# Shaping a minibinder against an Alteromonas antitoxin

The target is an antitoxin from Alteromonas, or possibly one domain of it.

Target sequence: MTRYNLNEKSNNALLDELGLPGGDLALHAVITSGISYAAFIRLAKLLCIDVTKLATCLSITPVVFENRKEVGRFTAEESDNIYRVVCVFSAAIVFFEGDHKKAAIWFQSKVKGLGGNKPIDILSTSAGGNAVIEIIQRLEHGVFV

Starting minibinder, 69 residues: MRLREEIRYLMRVLFDKFDDSKISAIIDFFLYLLDNLSEEEILSMSKEEVIRRFKEFREEYYPDEEYLQ

Structure prediction before any mutation:
């Protein structure tokens, strides 16, 4: 049985909305070059979250964030974390049958299955991203053994 | 596939019946069901039973939320 992980299929509609390519090699190149500030702003809007709060959730300090706004792009490391948010949010949107508002509300809700954390607050690490994906996968596939 | 489809159906029943403030509780409830019920018990659950069990789950695990409604 194939299980979801952070590298599994992204929602192409979300990638299109953010102006990100759908192919793995093209996406690698964009992440390596840096995801644009404009894409980050759009992501925050789709998540219904303040842009500076989203940056804080990803451990981007206010001083660094202002620099990225001026430069217009994030570093490769920051972009990989932003892409993790995109991947997990895309999986949540699919889980909620395309209802991005329910996915956004869930992302900002405390979840007992996550030890009382909000999904958006634990996506700064791969382990946190995996925890959110595992919840989605358990519900999508029934029993996770 | 039947368990997956039944879970999705039952979740849709709850998402349709309760407002969006209950999304997190509904997700936690289904994780609780997967941890505590057999596949057969979930597959046999009626629409009325899932609603009743969710209300009981909320009372036990979200008691302050119920008083606010």
């Amino acid at each position: 049985m194939t299980r979801y992980n952070l590298n599994e299929k992204s929602n192409n509609a979300l990638l299109d909305e953010l102006g990100l390519p759908g192919g793995d090699l093209a996406l690698h190149a964009v992440i390596t070059s840096g995801i644009s500030y404009a894409a980050f702003i759009r992501l925050a809007k789709l998540l219904c979250i303040d842009v500076t709060k989203l940056a804080t959730c990803l451990s981007i300090t206010p001083v660094v964030f202002e620099n990225r706004k001026e430069v217009g792009r994030f570093t490769a490391e920051e972009s990989d974390n932003i892409y993790r948010v995109v991947c997990v949010f895309s999986a949540a949107i699919v889980f909620f049958e395309g209802d991005h508002k329910k996915a956004a509300i869930w992302f900002q809700s405390k979840v007992k299955g996550l030890g009382g954390n909000k999904p958006i607050d634990i996506l700064s690490t791969s382990a946190g991203g995996n925890a959110v994906i595992e919840i989605i996968q358990r519900l999508e596939h029934g029993v996770f053994v | 596939m039947r368990l997956r489809e039944e879970i999705r159906y039952l979740m849709r029943v709850l998402f349709d019946k309760f407002d969006d403030s209950k999304i997190s509780a509904i997700i936690d409830f289904f994780l609780y069901l997967l941890d505590n019920l057999s596949e057969e018990e979930i597959l046999s659950m009626s629409k009325e039973e899932v609603i009743r069990r969710f209300k009981e789950f909320r009372e036990e695990y979200y008691p302050d939320e119920e008083y606010l409604q």

The target's site combines hydrophobic helical residues (F95, F96, I105, W106, I135, L139) with a loop spanning S109 to G113 and several charged side chains. The binder approaches with its first two helices, and every residue numbered above 69 belongs to the target. All structures and outcomes here are computed predictions, untested by experiment. Each variant is compared with the reference, the best design so far.

## Helix 2 and its flanking contacts

I27->T + D28->N is predicted to strengthen binding. In helix 2, T27 gives up target F95 but adds a hydrogen bond to W106. N28, whose amide can both donate and accept, bonds to the backbone of target K110 and K112, where aspartate used K112 and G113. Either could supply the gain, and both enter the reference.

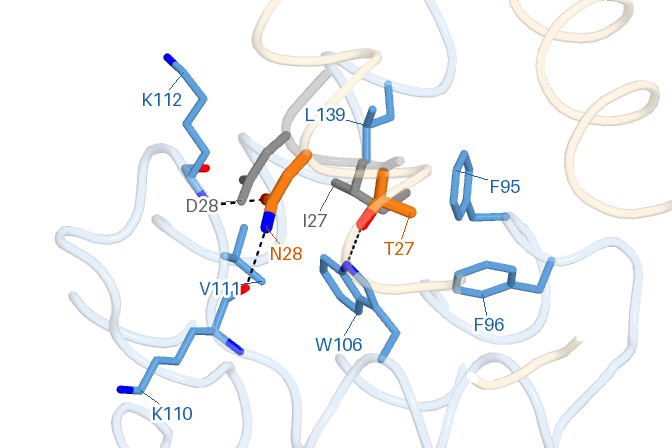
I27->T + D28->N near target W106, K110 and K112, with old side chains gray, new ones orange and target residues blue. Throughout, dashed lines are the polar contacts of just the one model drawn; the text goes by what most predictions agree on, which may be fewer bonds.

All told, the R8->P + T27->V + N28->H variant binds far more weakly in the model. P8 loses the salt bridge to target E97 and may distort helix 1. V27 cannot hydrogen bond to W106, and H28 rests against K112 without the backbone bonds.

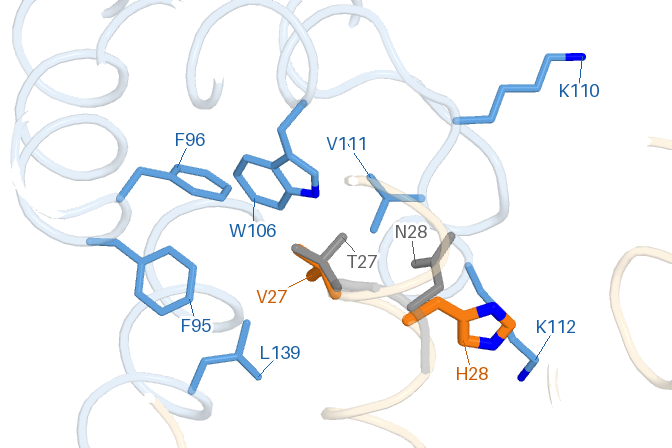
T27->V + N28->H beside target W106, K110 and K112.

Let's talk about S24->I + T27->I + M45->I. It badly hurts predicted binding. I24 and I27 lie against target W106 and its neighbours, but their predecessors' hydrogen bonds to K110 and W106 disappear, as does N28's to K110. Position 45 makes no lasting contact. Hydrophobic surface seems a poor substitute for these polar links.

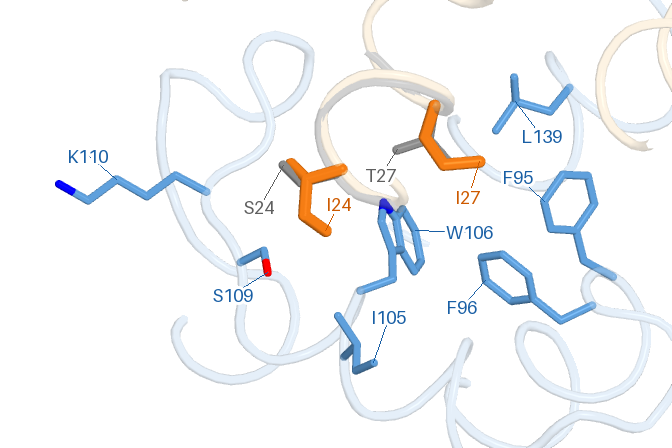
S24->I + T27->I with target I105, W106, S109 and K110.

R8->N + D35->G is expected to weaken binding. N8 only grazes target E140 and loses the bridge to E97, while G35 forfeits bridges to K112 and R138. Lost charge pairing on either helix could be responsible, as could glycine's poor helix propensity.

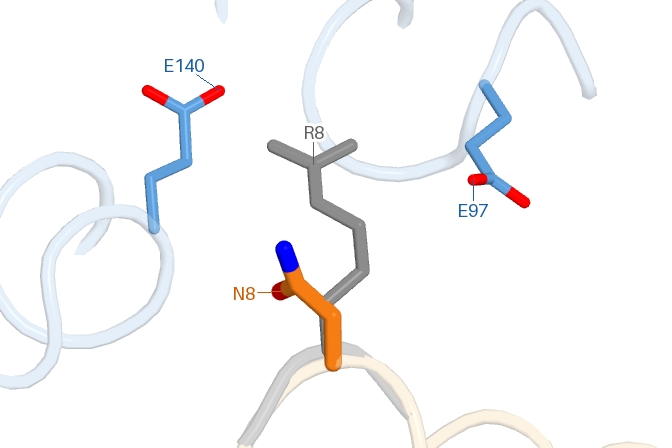
R8->N near target E97 and E140.

Overall, the F15->M + S24->E + E39->A variant is predicted to bind more strongly. E24 keeps the hydrogen bond to the target's K110 backbone, and its longer side chain also lies along S109 and K110. M15 retains F96 and K102, and position 39 stays off the interface. The added loop packing is a plausible cause, though not isolated. All three replacements carry forward.

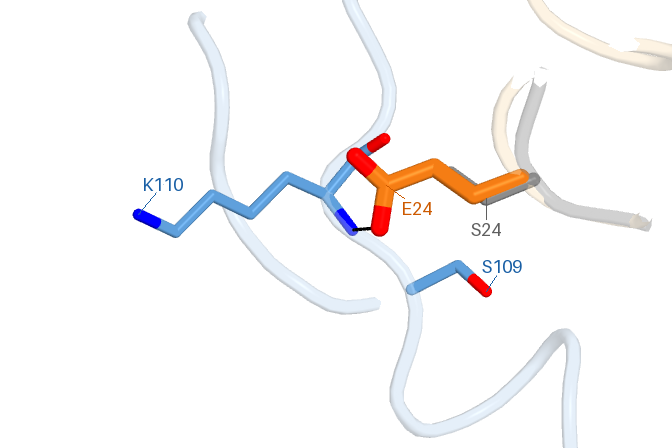
S24->E beside target S109 and K110.

Take R12->Y + L34->V, which hurts modelled binding. Y12 touches target E97 but cannot form arginine's salt bridge. The shorter V34 keeps G142 and no longer reaches R138. Either loss may matter.

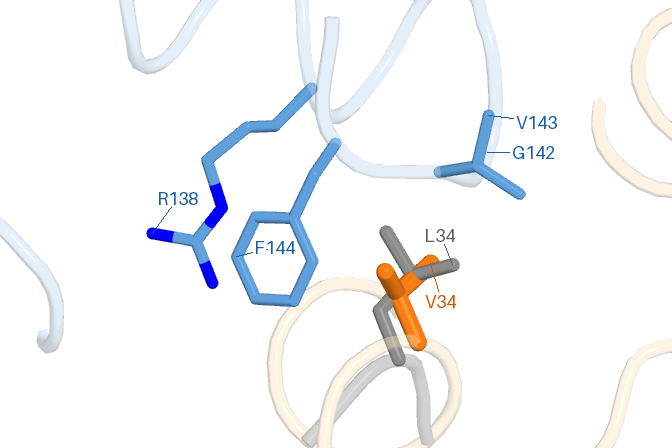
L34->V with target R138 and G142.

## The surface around target W106 and L139

I23->A + T27->I + N28->D sharply weakens predicted binding. The binder cannot be placed reliably, so its new contacts are unknown. In the reference, I23 sits among target F96, K102, I105 and W106, a space alanine probably cannot fill.

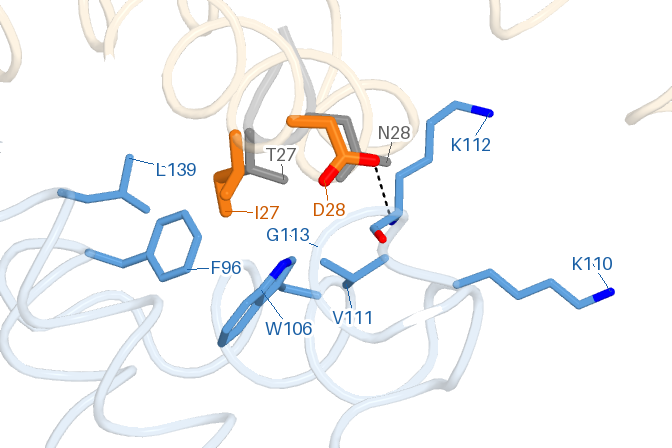
T27->I + N28->D with target F96, W106 and K112.

Taken together, I23->M + E24->D + N28->F gives a variant expected to bind far more weakly. Again there is no trustworthy placement to interpret. Chemically, phenylalanine cannot reproduce N28's side-chain hydrogen bonds to the target loop, and aspartate has less reach than E24.

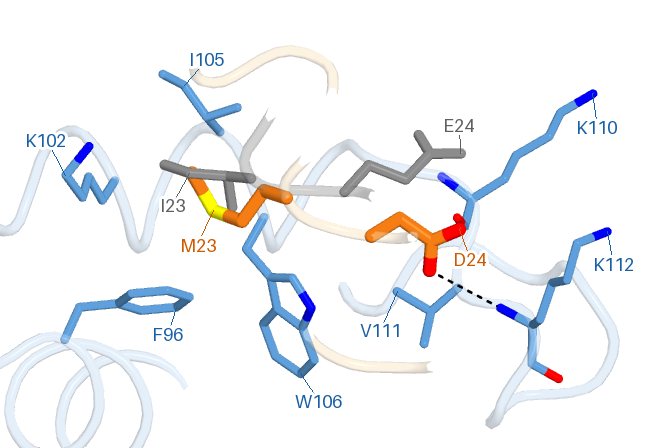
I23->M + E24->D with target F96, I105, W106 and K110.

Consider I23->M + T27->V. It hurts computed binding. M23 keeps the same target neighbours as isoleucine. V27 is close to threonine in shape and touches W106 and L139, but lacks the hydroxyl. The missing bond to W106 is the likelier cause, although methionine's flexibility may contribute.

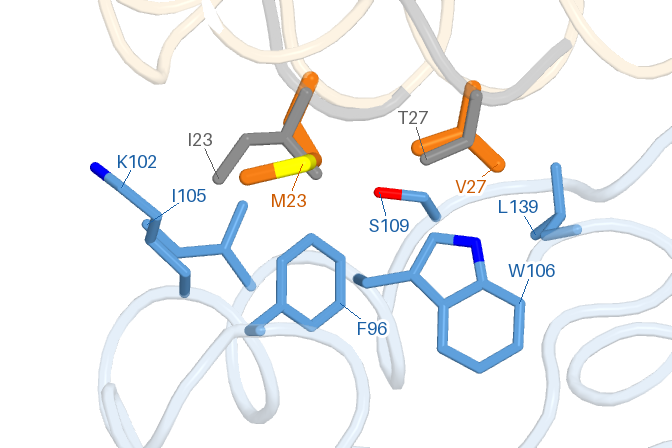
I23->M + T27->V among target F96, I105, W106 and L139.

D20->E + L31->F is predicted to weaken binding. E20 shifts its salt bridge from target K102 to K101. F31 adds V111 to leucine's contacts, but binder N28 and L34 lose packing against K112 and R138 respectively, suggesting that the ring crowds its neighbours.

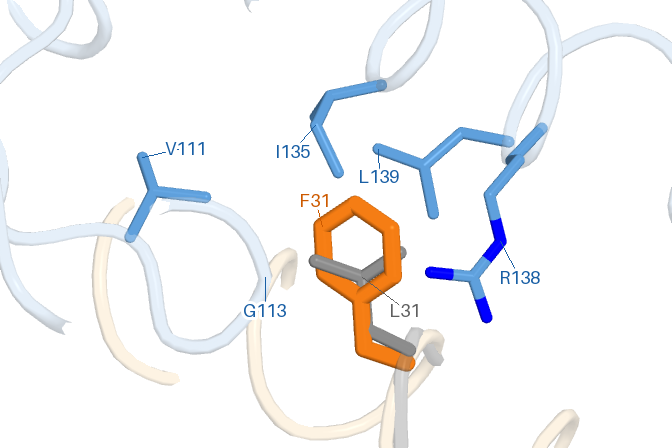
L31->F among target V111, I135, R138 and L139.

All told, the E6->Y + T27->I + N28->D variant binds more weakly in the model. I27 touches more of the target's hydrophobic surface but loses the W106 hydrogen bond, and neither D28 nor E24 now bonds to K110. Position 6 has no stable target contact, so the result supports the T27 and N28 pair without separating them.

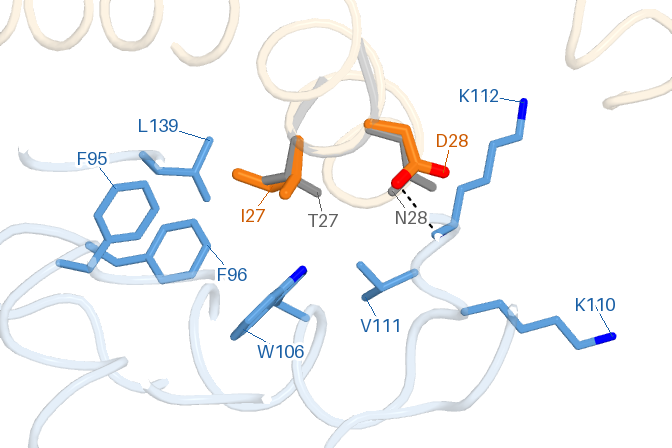
T27->I + N28->D beside target F95, W106, K110 and K112.

Let's talk about I23->L + L31->Y + L34->W. It hurts predicted binding. L23 keeps its target partners, Y31 adds V111 and a hydrogen bond to the I135 backbone, and W34 trades R138 for H141. Meanwhile binder T27 loses its bond to W106, perhaps because the larger rings shift helix 2.

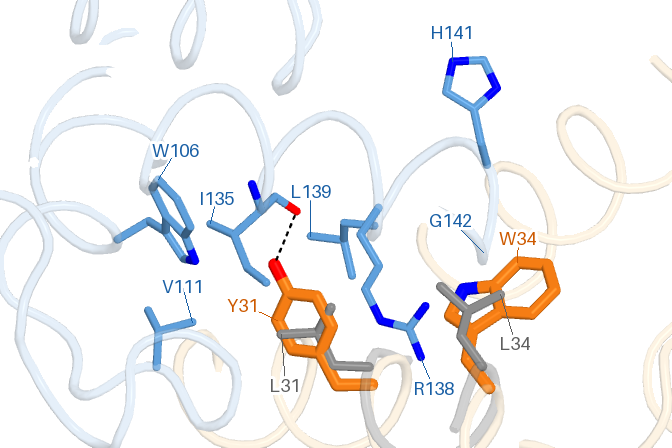
L31->Y + L34->W near target I135, R138 and H141.

M11->Q + R12->D + I23->V leaves predicted binding about unchanged. V23 preserves isoleucine's contacts. D12 puts a negative charge near target E97, while Q11 gains a hydrogen bond to the L139 backbone, and binder R4 and R8 gain bonds to H141 and F95. Gains may offset losses, or the R12 bridge may matter little. The reference stays.

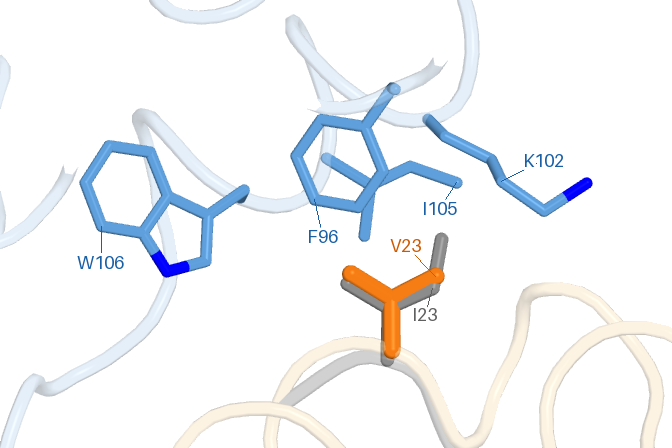
I23->V among target F96, K102, I105 and W106.

## The rim of the interface

On the whole, the D20->S + F30->N variant is expected to bind far more weakly. S20 loses the salt bridge to target K102 and only brushes I105. Position 30 hardly meets L139 before or after, so contacts reveal little there, though removing phenylalanine might destabilize the binder's own core.

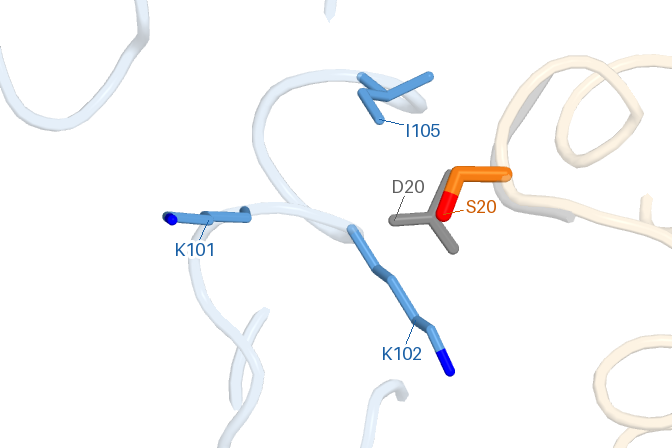
D20->S near target K101, K102 and I105.

Now take L3->F + E24->D, which hurts modelled binding. F3 settles against target G142 and F144, but the shorter D24 loses its packing on the loop and its bond to K110. That loss may outweigh the new aromatic contact.

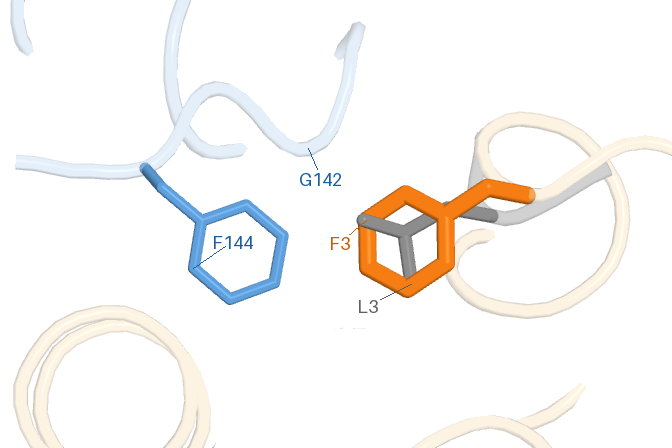
L3->F beside target G142 and F144.

R12->S + F30->Y is predicted to weaken binding. S12 gives up target E97, while Y30 makes fuller contact with L139. Since losing the R12 bridge is tolerated in the D12 variant, the contacts do not clearly explain this result.

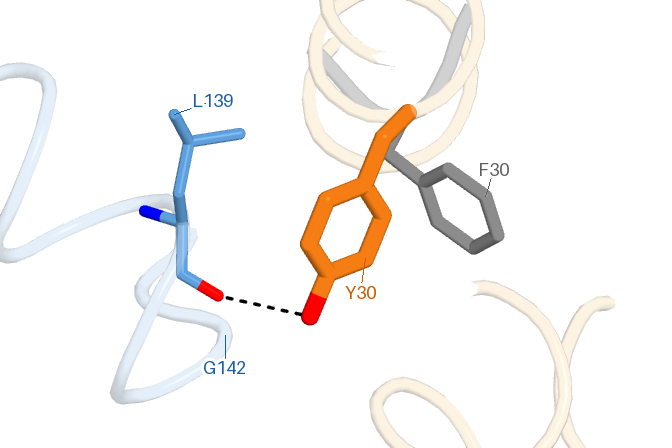
F30->Y near target L139 and G142.

Altogether, the R2->S + R4->P + I7->L variant binds more strongly in the model. S2 stays off the interface, and P4 keeps the contact with target H141 near the start of helix 1, where proline is often comfortable. L7 lightly touches R138, L139, H141 and G142. Binder R8 gains packing on F95 and E97 and a bond to the F95 backbone, hinting at a better seated helix. No single replacement can be credited, and all three are kept.

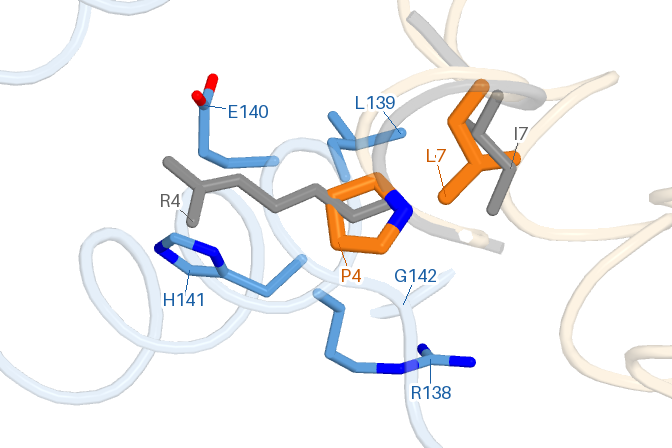
R4->P + I7->L near target L139, H141 and G142.

## The whole interface

The best design combines R2->S + R4->P + I7->L + F15->M + S24->E + I27->T + D28->N + E39->A. Its interface is modelled with confidence, and its predicted binding is far stronger than the starting design's.

Final sequence: MSLPEELRYLMRVLMDKFDDSKIEAITNFFLYLLDNLSAEEILSMSKEEVIRRFKEFREEYYPDEEYLQ

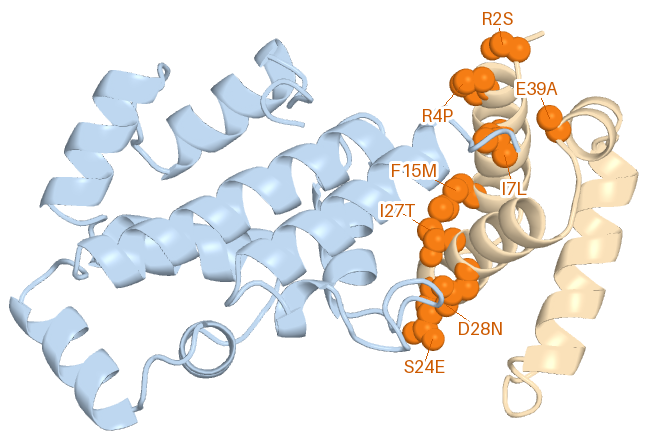
The final complex, with the target pale blue, the binder pale orange and side chains that differ from the start as orange spheres.

The predictions favor a hydrophobic face of moderately sized side chains: binder M11 and M15 against target F95 and F96, I23 beside I105 and W106, and L31 and L34 around R138. Alongside it they favor precise polar contacts, with a hydroxyl at 27 for W106, an amide at 28 for the K110 and K112 backbone, and glutamate at 24 reaching along the loop. Complementary charges line the edge, pairing binder R8 with E97 and E140, D20 with K102, and D35 with K112 and R138.

Because the replacements come in groups, the cautions are inferences. The predictions favor avoiding purely hydrophobic side chains at 24 and 27, aspartate at 24, rings at 28, 31 and 34, and alanine at 23, where valine appears tolerated. They also favor keeping F30 and the charges at 8, 20 and 35.